The target was a bacterial calcineurin-like phosphoesterase domain-containing protein: MCCAQRFACIGDYGFEGQPLRDVSNMIKSWNPEFIITTGDNNYESGEAATIDRNIGQYFHDYIFPYAGAYGTASPKAENRFFPSIGNHDVYTENGKPYRDFFTLPGNERYYEFTRGNLHFFVLNSDPSEPDGTSSTSVQGQWLKQKMAESKKP

The starting design was a 71-residue minibinder: MRVEYIGKDDGIAVARIEVDPDDDPPSVDLSRRRRRGDDRDEYLLIIAYRDGARVYLVDEDTAREILRRLL

Folding the sequences together gives this model.
């Protein structure tokens, strides 16, 4: 992949309503190749009852697989929505609704992925992370290892 | 690398990002994403280099550690 990569980043967004509808429409009008999030995807408490109306309603066509109520999944069986888990997402069952709704690499709380020549590292910074958040934690060592395996600059 | 921050009403943060392999390498962009009523900030840290980029969705402490190792 030698061409420029175009993507959008959205955060603190996960409450259904006109602001999110306007922002999601604007993002999709750019026709980004994929969308990443900086967290807080499902307000207020990360419940299973709210996640589809707060996320799927606006982004189902970037999510794969998608089994919610708002339309078809991302085409070509390709997931194009890469969220970061936020502290609001973990308030219910340590984030089980989030992990059930999305299918993501790794343990679905923190993960890495590659698009073209870009390498993404997505952490869970919430104190409840069972693998820890410090540089010496399991998550911290995972990041160190994945960075060492990444394409040399 | 082009990063266009497009703030929207009610605290929703939006950015439009384009990373071109022919951009000025190496470069660093660090964008703070603060949440209303939450003490923890998340950062989008992009480190672009000659033939790619690393993109980190991390907390402040981790972003500082990454930058310390590079500088």
């Amino acid at each position: 992949m030698c061409c420029a990569q175009r993507f959008a980043c959205i955060g603190d967004y996960g409450f259904e309503g006109q602001p999110l509808r306007d922002v999601s429409n604007m993002i999709k009008s750019w026709n980004p190749e994929f969308i990443i999030t900086t967290g807080d995807n499902n307000y207020e408490s990360g419940e299973a009852a709210t996640i589809d109306r707060n996320i799927g309603q606006y982004f189902h066509d970037y999510i794969f697989p998608y089994a919610g109520a708002y339309g078809t999944a991302s085409p070509k069986a390709e997931n194009r929505f890469f969220p970061s888990i936020g502290n609001h997402d973990v308030y219910t069952e340590n984030g089980k609704p989030y992990r059930d709704f999305f299918t993501l690499p790794g343990n679905e709380r923190y993960y890495e992925f590659t698009r073209g020549n870009l390498h993404f590292f997505v952490l869970n910074s919430d104190p409840s992370e069972p693998d820890g958040t410090s540089s010496t934690s399991v998550q911290g060592q995972w990041l160190k290892q994945k960075m060492a395996e990444s394409k040399k600059p | 690398m082009r990063v266009e921050y497009i703030g929207k009403d009610d605290g929703i943060a939006v950015a439009r990002i384009e990373v071109d392999p022919d951009d000025d390498p190496p470069s660093v962009d660090l964008s703070r994403r603060r949440r209303r009523g939450d003490d923890r900030d998340e950062y989008l840290l992009i480190i672009a280099y000659r033939d790619g980029a690393r993109v980190y969705l991390v907390d402040e402490d981790t972003a500082r550690e990454i930058l310390r190792r590079l500088l």

The site offered exposed strand edges. Binder strand 2 paired with the target backbone from Gln5 to Gly11, and strand 5 with the stretch from Asn117 to Leu123. Binder side chains also covered a hydrophobic target helix, while a charged binder loop faced polar target loops. All structures and binding outcomes here were computed predictions, and none was measured.

The first variant carried Arg33Tyr in binder strand 3, where arginine had rested against target Thr38. It looked like a far better binder than the starting design in the prediction. Tyrosine kept that contact and added target Cys9, suggesting that a ring suited this uncharged surface better than a flexible cation. The variant became the current lead.

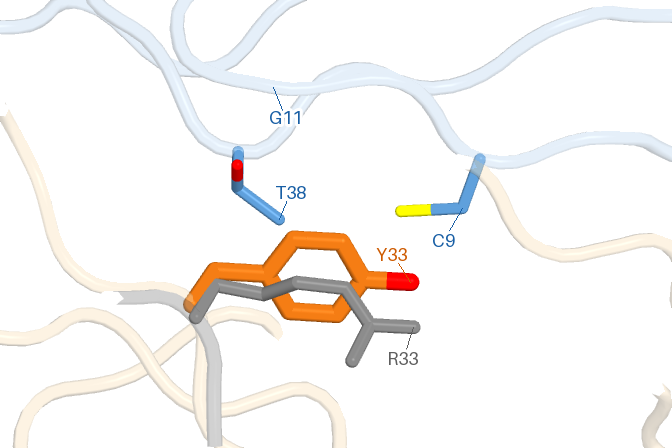
Arg33Tyr near target Cys9, Gly11 and Thr38, with the old side chain gray, the new one orange and target residues blue. Throughout, dashed lines are the polar contacts of just the one model drawn; the description keeps to bonds found in a majority of the models.

Glu42Gln changed a strand 4 residue that touched target Thr38 and hydrogen-bonded to Ser125. The predicted outcome was an improvement, and the mutation was kept. Glutamine stayed against Thr38, while binder Arg35 took over the bond to Ser125. An amide was probably cheaper to shield from water than a carboxylate.

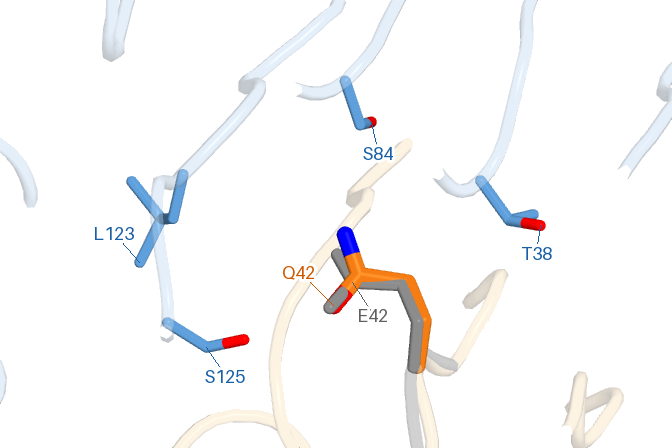
Glu42Gln among target Thr38, Ser84, Leu123 and Ser125.

Ile17Val, Arg34Asn and Leu57Ala came together. Ile17 had paired with target Phe7, Arg34 had grazed target Asp12, and Leu57 had packed against target Ile36 and Val122. Modelled binding showed a large loss relative to the current lead. The variant could not be placed reliably on the target. Trimming hydrophobic side chains from both pairing strands was a plausible cause, though no mutation was isolated.

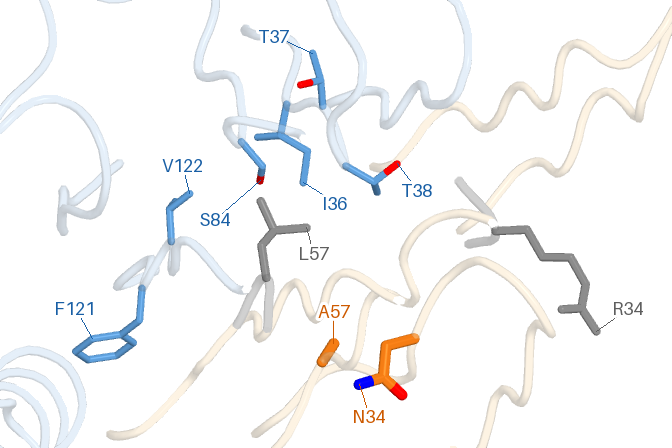
Leu57Ala and Arg34Asn laid onto the earlier design's pose, with target Ile36, Thr38, Phe121 and Val122.

Asp38Arg and Arg40Asp exchanged loop charges, alongside Ala53Val in strand 5. Asp38 had lain near target Asp126, Arg40 had formed a salt bridge with that acid, and Ala53 had touched target Leu118. The combination was a large loss for predicted binding. Arg38 took up the salt bridge and Val53 kept the strand pairing, but Asp40 found no steady partner, and binder Arg35 and Arg36 lost contacts. Disturbance of the loop may have been responsible.

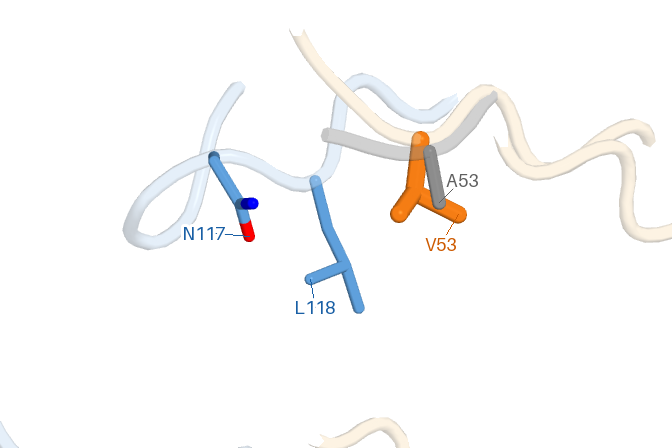
Ala53Val beside target Asn117 and Leu118.

Next came Ile12Phe in strand 2, where isoleucine had nestled among target Ile10, Tyr13, Pro19, Leu20 and Val23. Computed affinity worsened. Phenylalanine retained all but Ile10, which binder Val14 now touched, so the pocket seemed to fit a branched aliphatic group better than a broad ring.

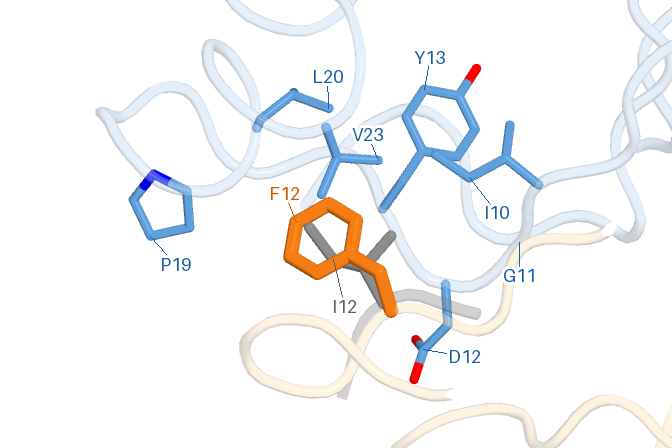
Ile12Phe among target Ile10, Tyr13, Pro19, Leu20 and Val23.

Gly7Ile in strand 1 was combined with Gly37Asp and Asp39Gly in the charged loop. Gly37 had brushed target Asn87, and the others had no steady partner. This variant looked like a better binder than the current lead in the model, and all three mutations were carried forward. Asp37 hydrogen-bonded to target His88 despite the nearby negative charge of Glu44, and binder Arg36 gained a salt bridge to target Asp12. Gly39 only skimmed Asn87, and Ile7 made no lasting contact. A better-seated loop was the likely explanation, but the credit could not be divided.

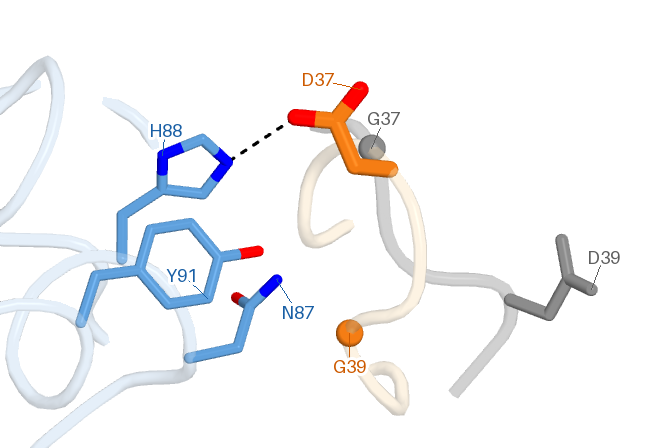
Gly37Asp and Asp39Gly near target Asn87, His88 and Tyr91.

Asp51Glu lengthened a loop residue whose backbone bonded to target Asn117. The predicted outcome was essentially no change, and the mutation was not kept. Glutamate preserved the bond and reached target Pro153, a contact apparently worth little.

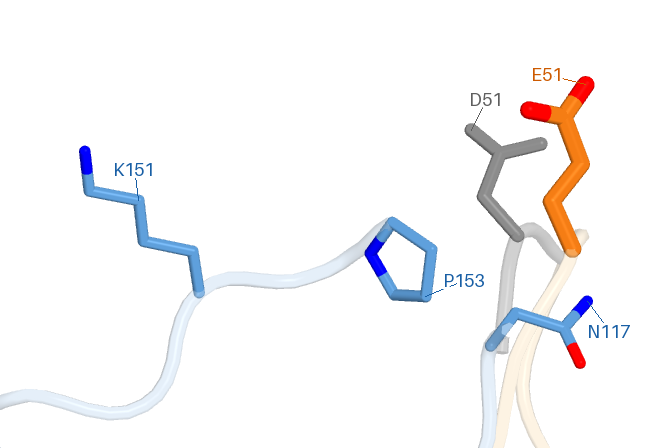
Asp51Glu near target Asn117, Lys151 and Pro153.

Leu57Ile altered the strand 5 side chain lying against target Ile36 and Val122. Modelled binding was about level with the current lead, which stayed in place. Isoleucine maintained the backbone pairing and the Ile36 contact while trading Val122 for target Thr38. The site seemed to accept either shape at this hydrophobic size.

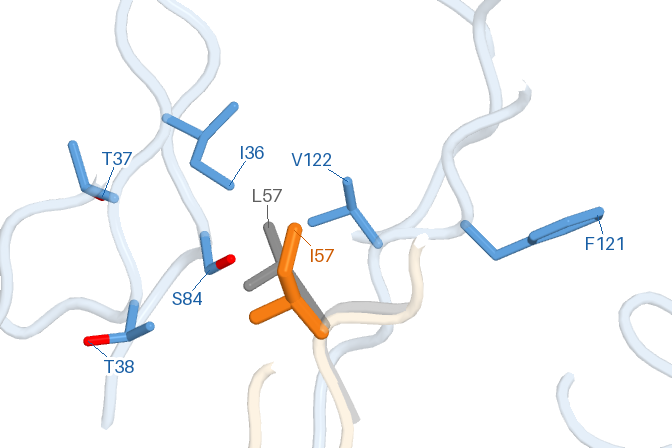
Leu57Ile among target Ile36, Thr38, Phe121 and Val122.

Arg54Ser shortened a strand 5 residue that lay on target Phe121 and hydrogen-bonded to Ser150. The mutation was predicted to be roughly neutral for binding and was not adopted. Serine made only glancing contacts, suggesting that the arginine's interactions had brought little net benefit.

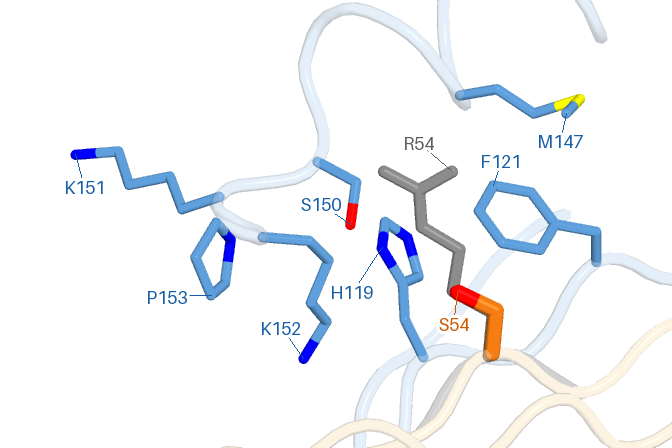
Arg54Ser near target His119, Phe121, Ser150 and Lys152.

Asp22Ser followed, at a loop position with no steady target partner. Computed affinity was about maintained, and the current lead stood. Serine found no partner either, as might be expected outside the main interface.

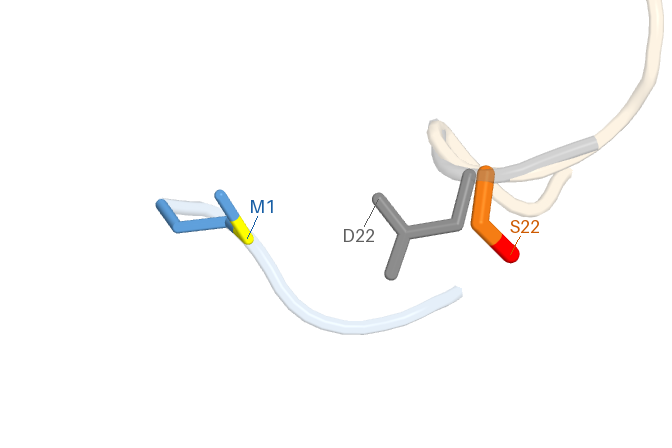
Asp22Ser with target Met1.

Glu18Leu replaced a strand 2 acid that rested against target Ala4 and Arg6. The variant looked like a far worse binder in the prediction. Leucine kept only Arg6, and the distant salt bridge from binder Arg36 to target Asp12 disappeared. A negative charge beside Arg6 may have mattered, although the local contacts did not fully explain so large an effect.

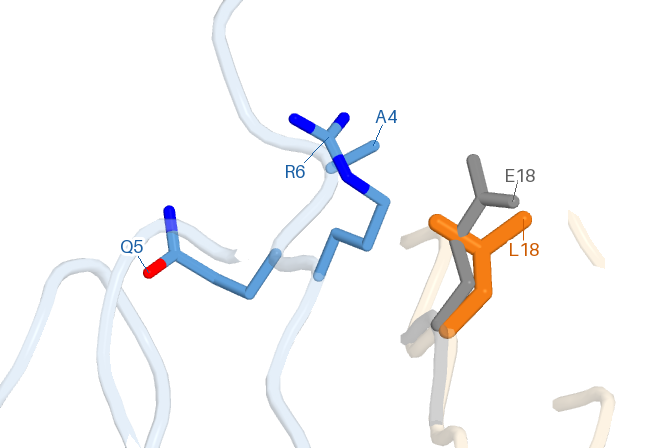
Glu18Leu beside target Ala4, Gln5 and Arg6.

Ile66Tyr enlarged a residue of the binder helix that touched target Met147. The predicted outcome was a large loss. Tyrosine reached target Leu143 as well, but binder Ile12, Asp20 and Arg35 lost contacts elsewhere. Accommodating the ring may have shifted the whole binder.

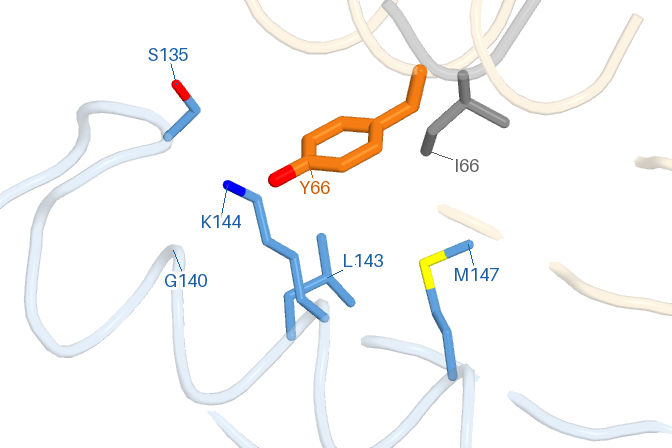
Ile66Tyr near target Leu143, Lys144 and Met147.

Gln42Asp changed the strand 4 glutamine, which by then touched target Thr38 and hydrogen-bonded to Ser84 and the Leu123 backbone. Modelled binding fell far below that of the current lead. Aspartate bonded to target Ser125 instead, and binder Arg35 lost its hold on the target backbone. The original glutamate had also engaged Ser125, so an acid here seemed to compete with Arg35 for its place in the polar network.

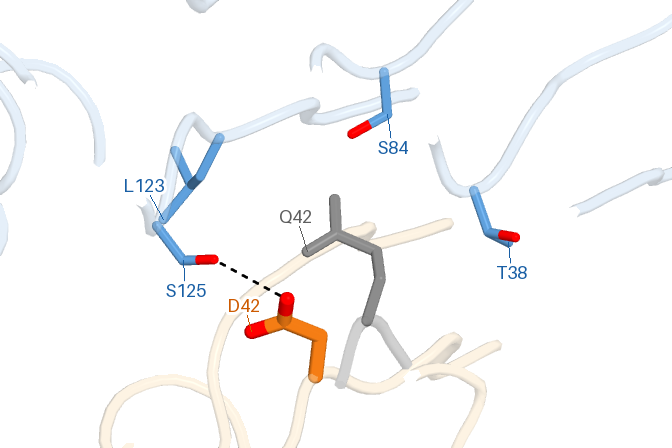
Gln42Asp among target Thr38, Ser84, Leu123 and Ser125.

Arg35Tyr replaced the loop arginine that bonded to target Ser125 and the backbones of Thr38 and Ile85. It was a large loss for predicted binding. Tyrosine merely grazed target Asp12, and binder Ala13 no longer paired with target Gly11. A phenol probably could not replace the spread of hydrogen-bond donors on a guanidinium group.

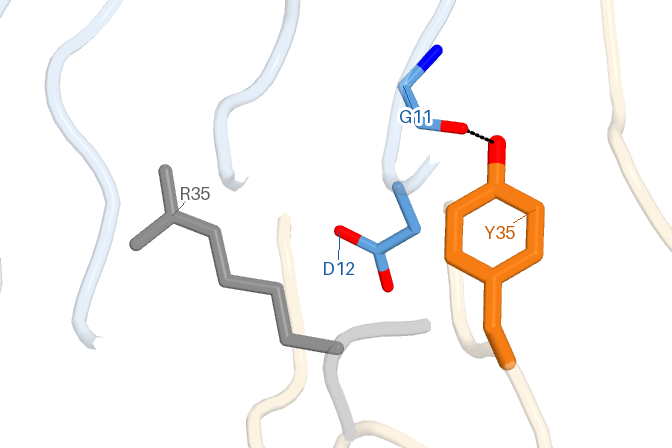
Arg35Tyr near target Gly11 and Asp12, with the old binder laid onto the new pose.

Val19Gln, Arg35Leu and Tyr49Gln were made together. Val19 in strand 2 had touched target Leu118, Arg35 had made the bonds just described, and Tyr49 in strand 4 had lain on target Pro153. Computed affinity worsened. Gln19 added hydrogen bonds to target Gln5 and Asn117, but Leu35 only rested against target Gly39 and Asp40, and Gln49 had no steady contact. Losing the arginine's bonds plausibly contributed, though its share was not isolated.

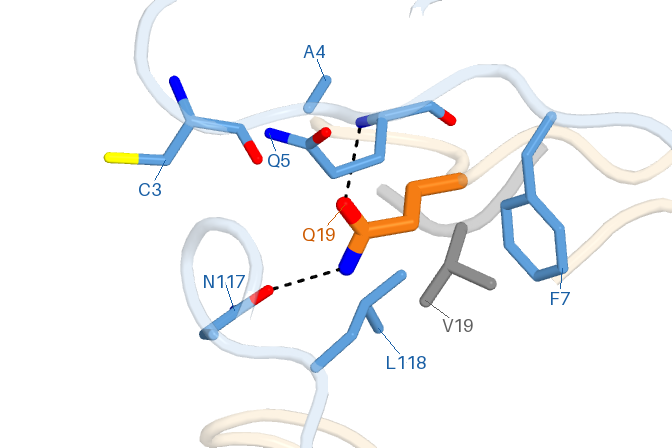
Val19Gln among target Ala4, Gln5, Asn117 and Leu118.

Ala13Ser, Tyr33Ser and Gln42Glu altered three strands. Ala13 had paired with target Gly11, Tyr33 had covered target Cys9 and Thr38, and Gln42 had bonded to target Ser84 and Leu123. In the model, this variant looked like a far worse binder than the current lead. Ser13 added a bond to Gly11, but Ser33 lost Cys9, Glu42 turned to target Ser125, and binder Arg35 again released the target backbone. The missing ring and restored acid were both likely contributors, given the earlier single mutations.

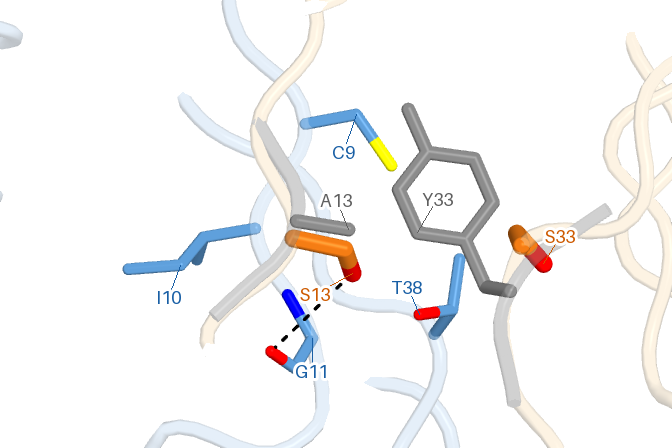
Ala13Ser and Tyr33Ser near target Cys9, Ile10, Gly11 and Thr38.

The best design overall carried Gly7Ile, Arg33Tyr, Gly37Asp, Asp39Gly and Glu42Gln. It had a confidently modelled interface and was predicted to bind far better than the start.

Its sequence was: MRVEYIIKDDGIAVARIEVDPDDDPPSVDLSRYRRRDDGRDQYLLIIAYRDGARVYLVDEDTAREILRRLL

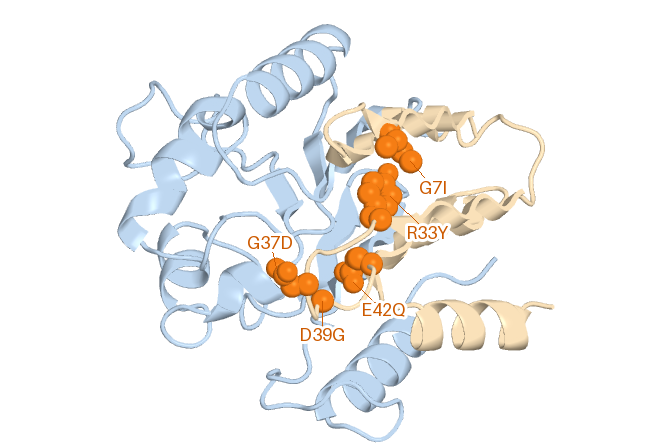
The final complex, with the target pale blue, the binder pale orange and side chains that differ from the start as orange spheres.

The predictions favored a binder that paired strands 2 and 5 with the target's strand edges and supported them with closely fitting side chains. These were isoleucine at binder position 12, glutamate at 18, tyrosine at 33, leucine or isoleucine at 57, and isoleucine at 66. In the polar region they favored a neutral amide at 42 and arginine at 35, with a loop containing Asp37 and Gly39, although that pair was tested only together with Ile7. Binder positions 22, 51 and 54 tolerated the substitutions tried.

The predictions disfavored an acid at 42, leucine at 18, the aromatic replacements at 12, 35 and 66, and the combinations that swapped the loop charges or trimmed positions 17 and 57. A new local contact seldom appeared to compensate for disturbing the network around binder Arg35.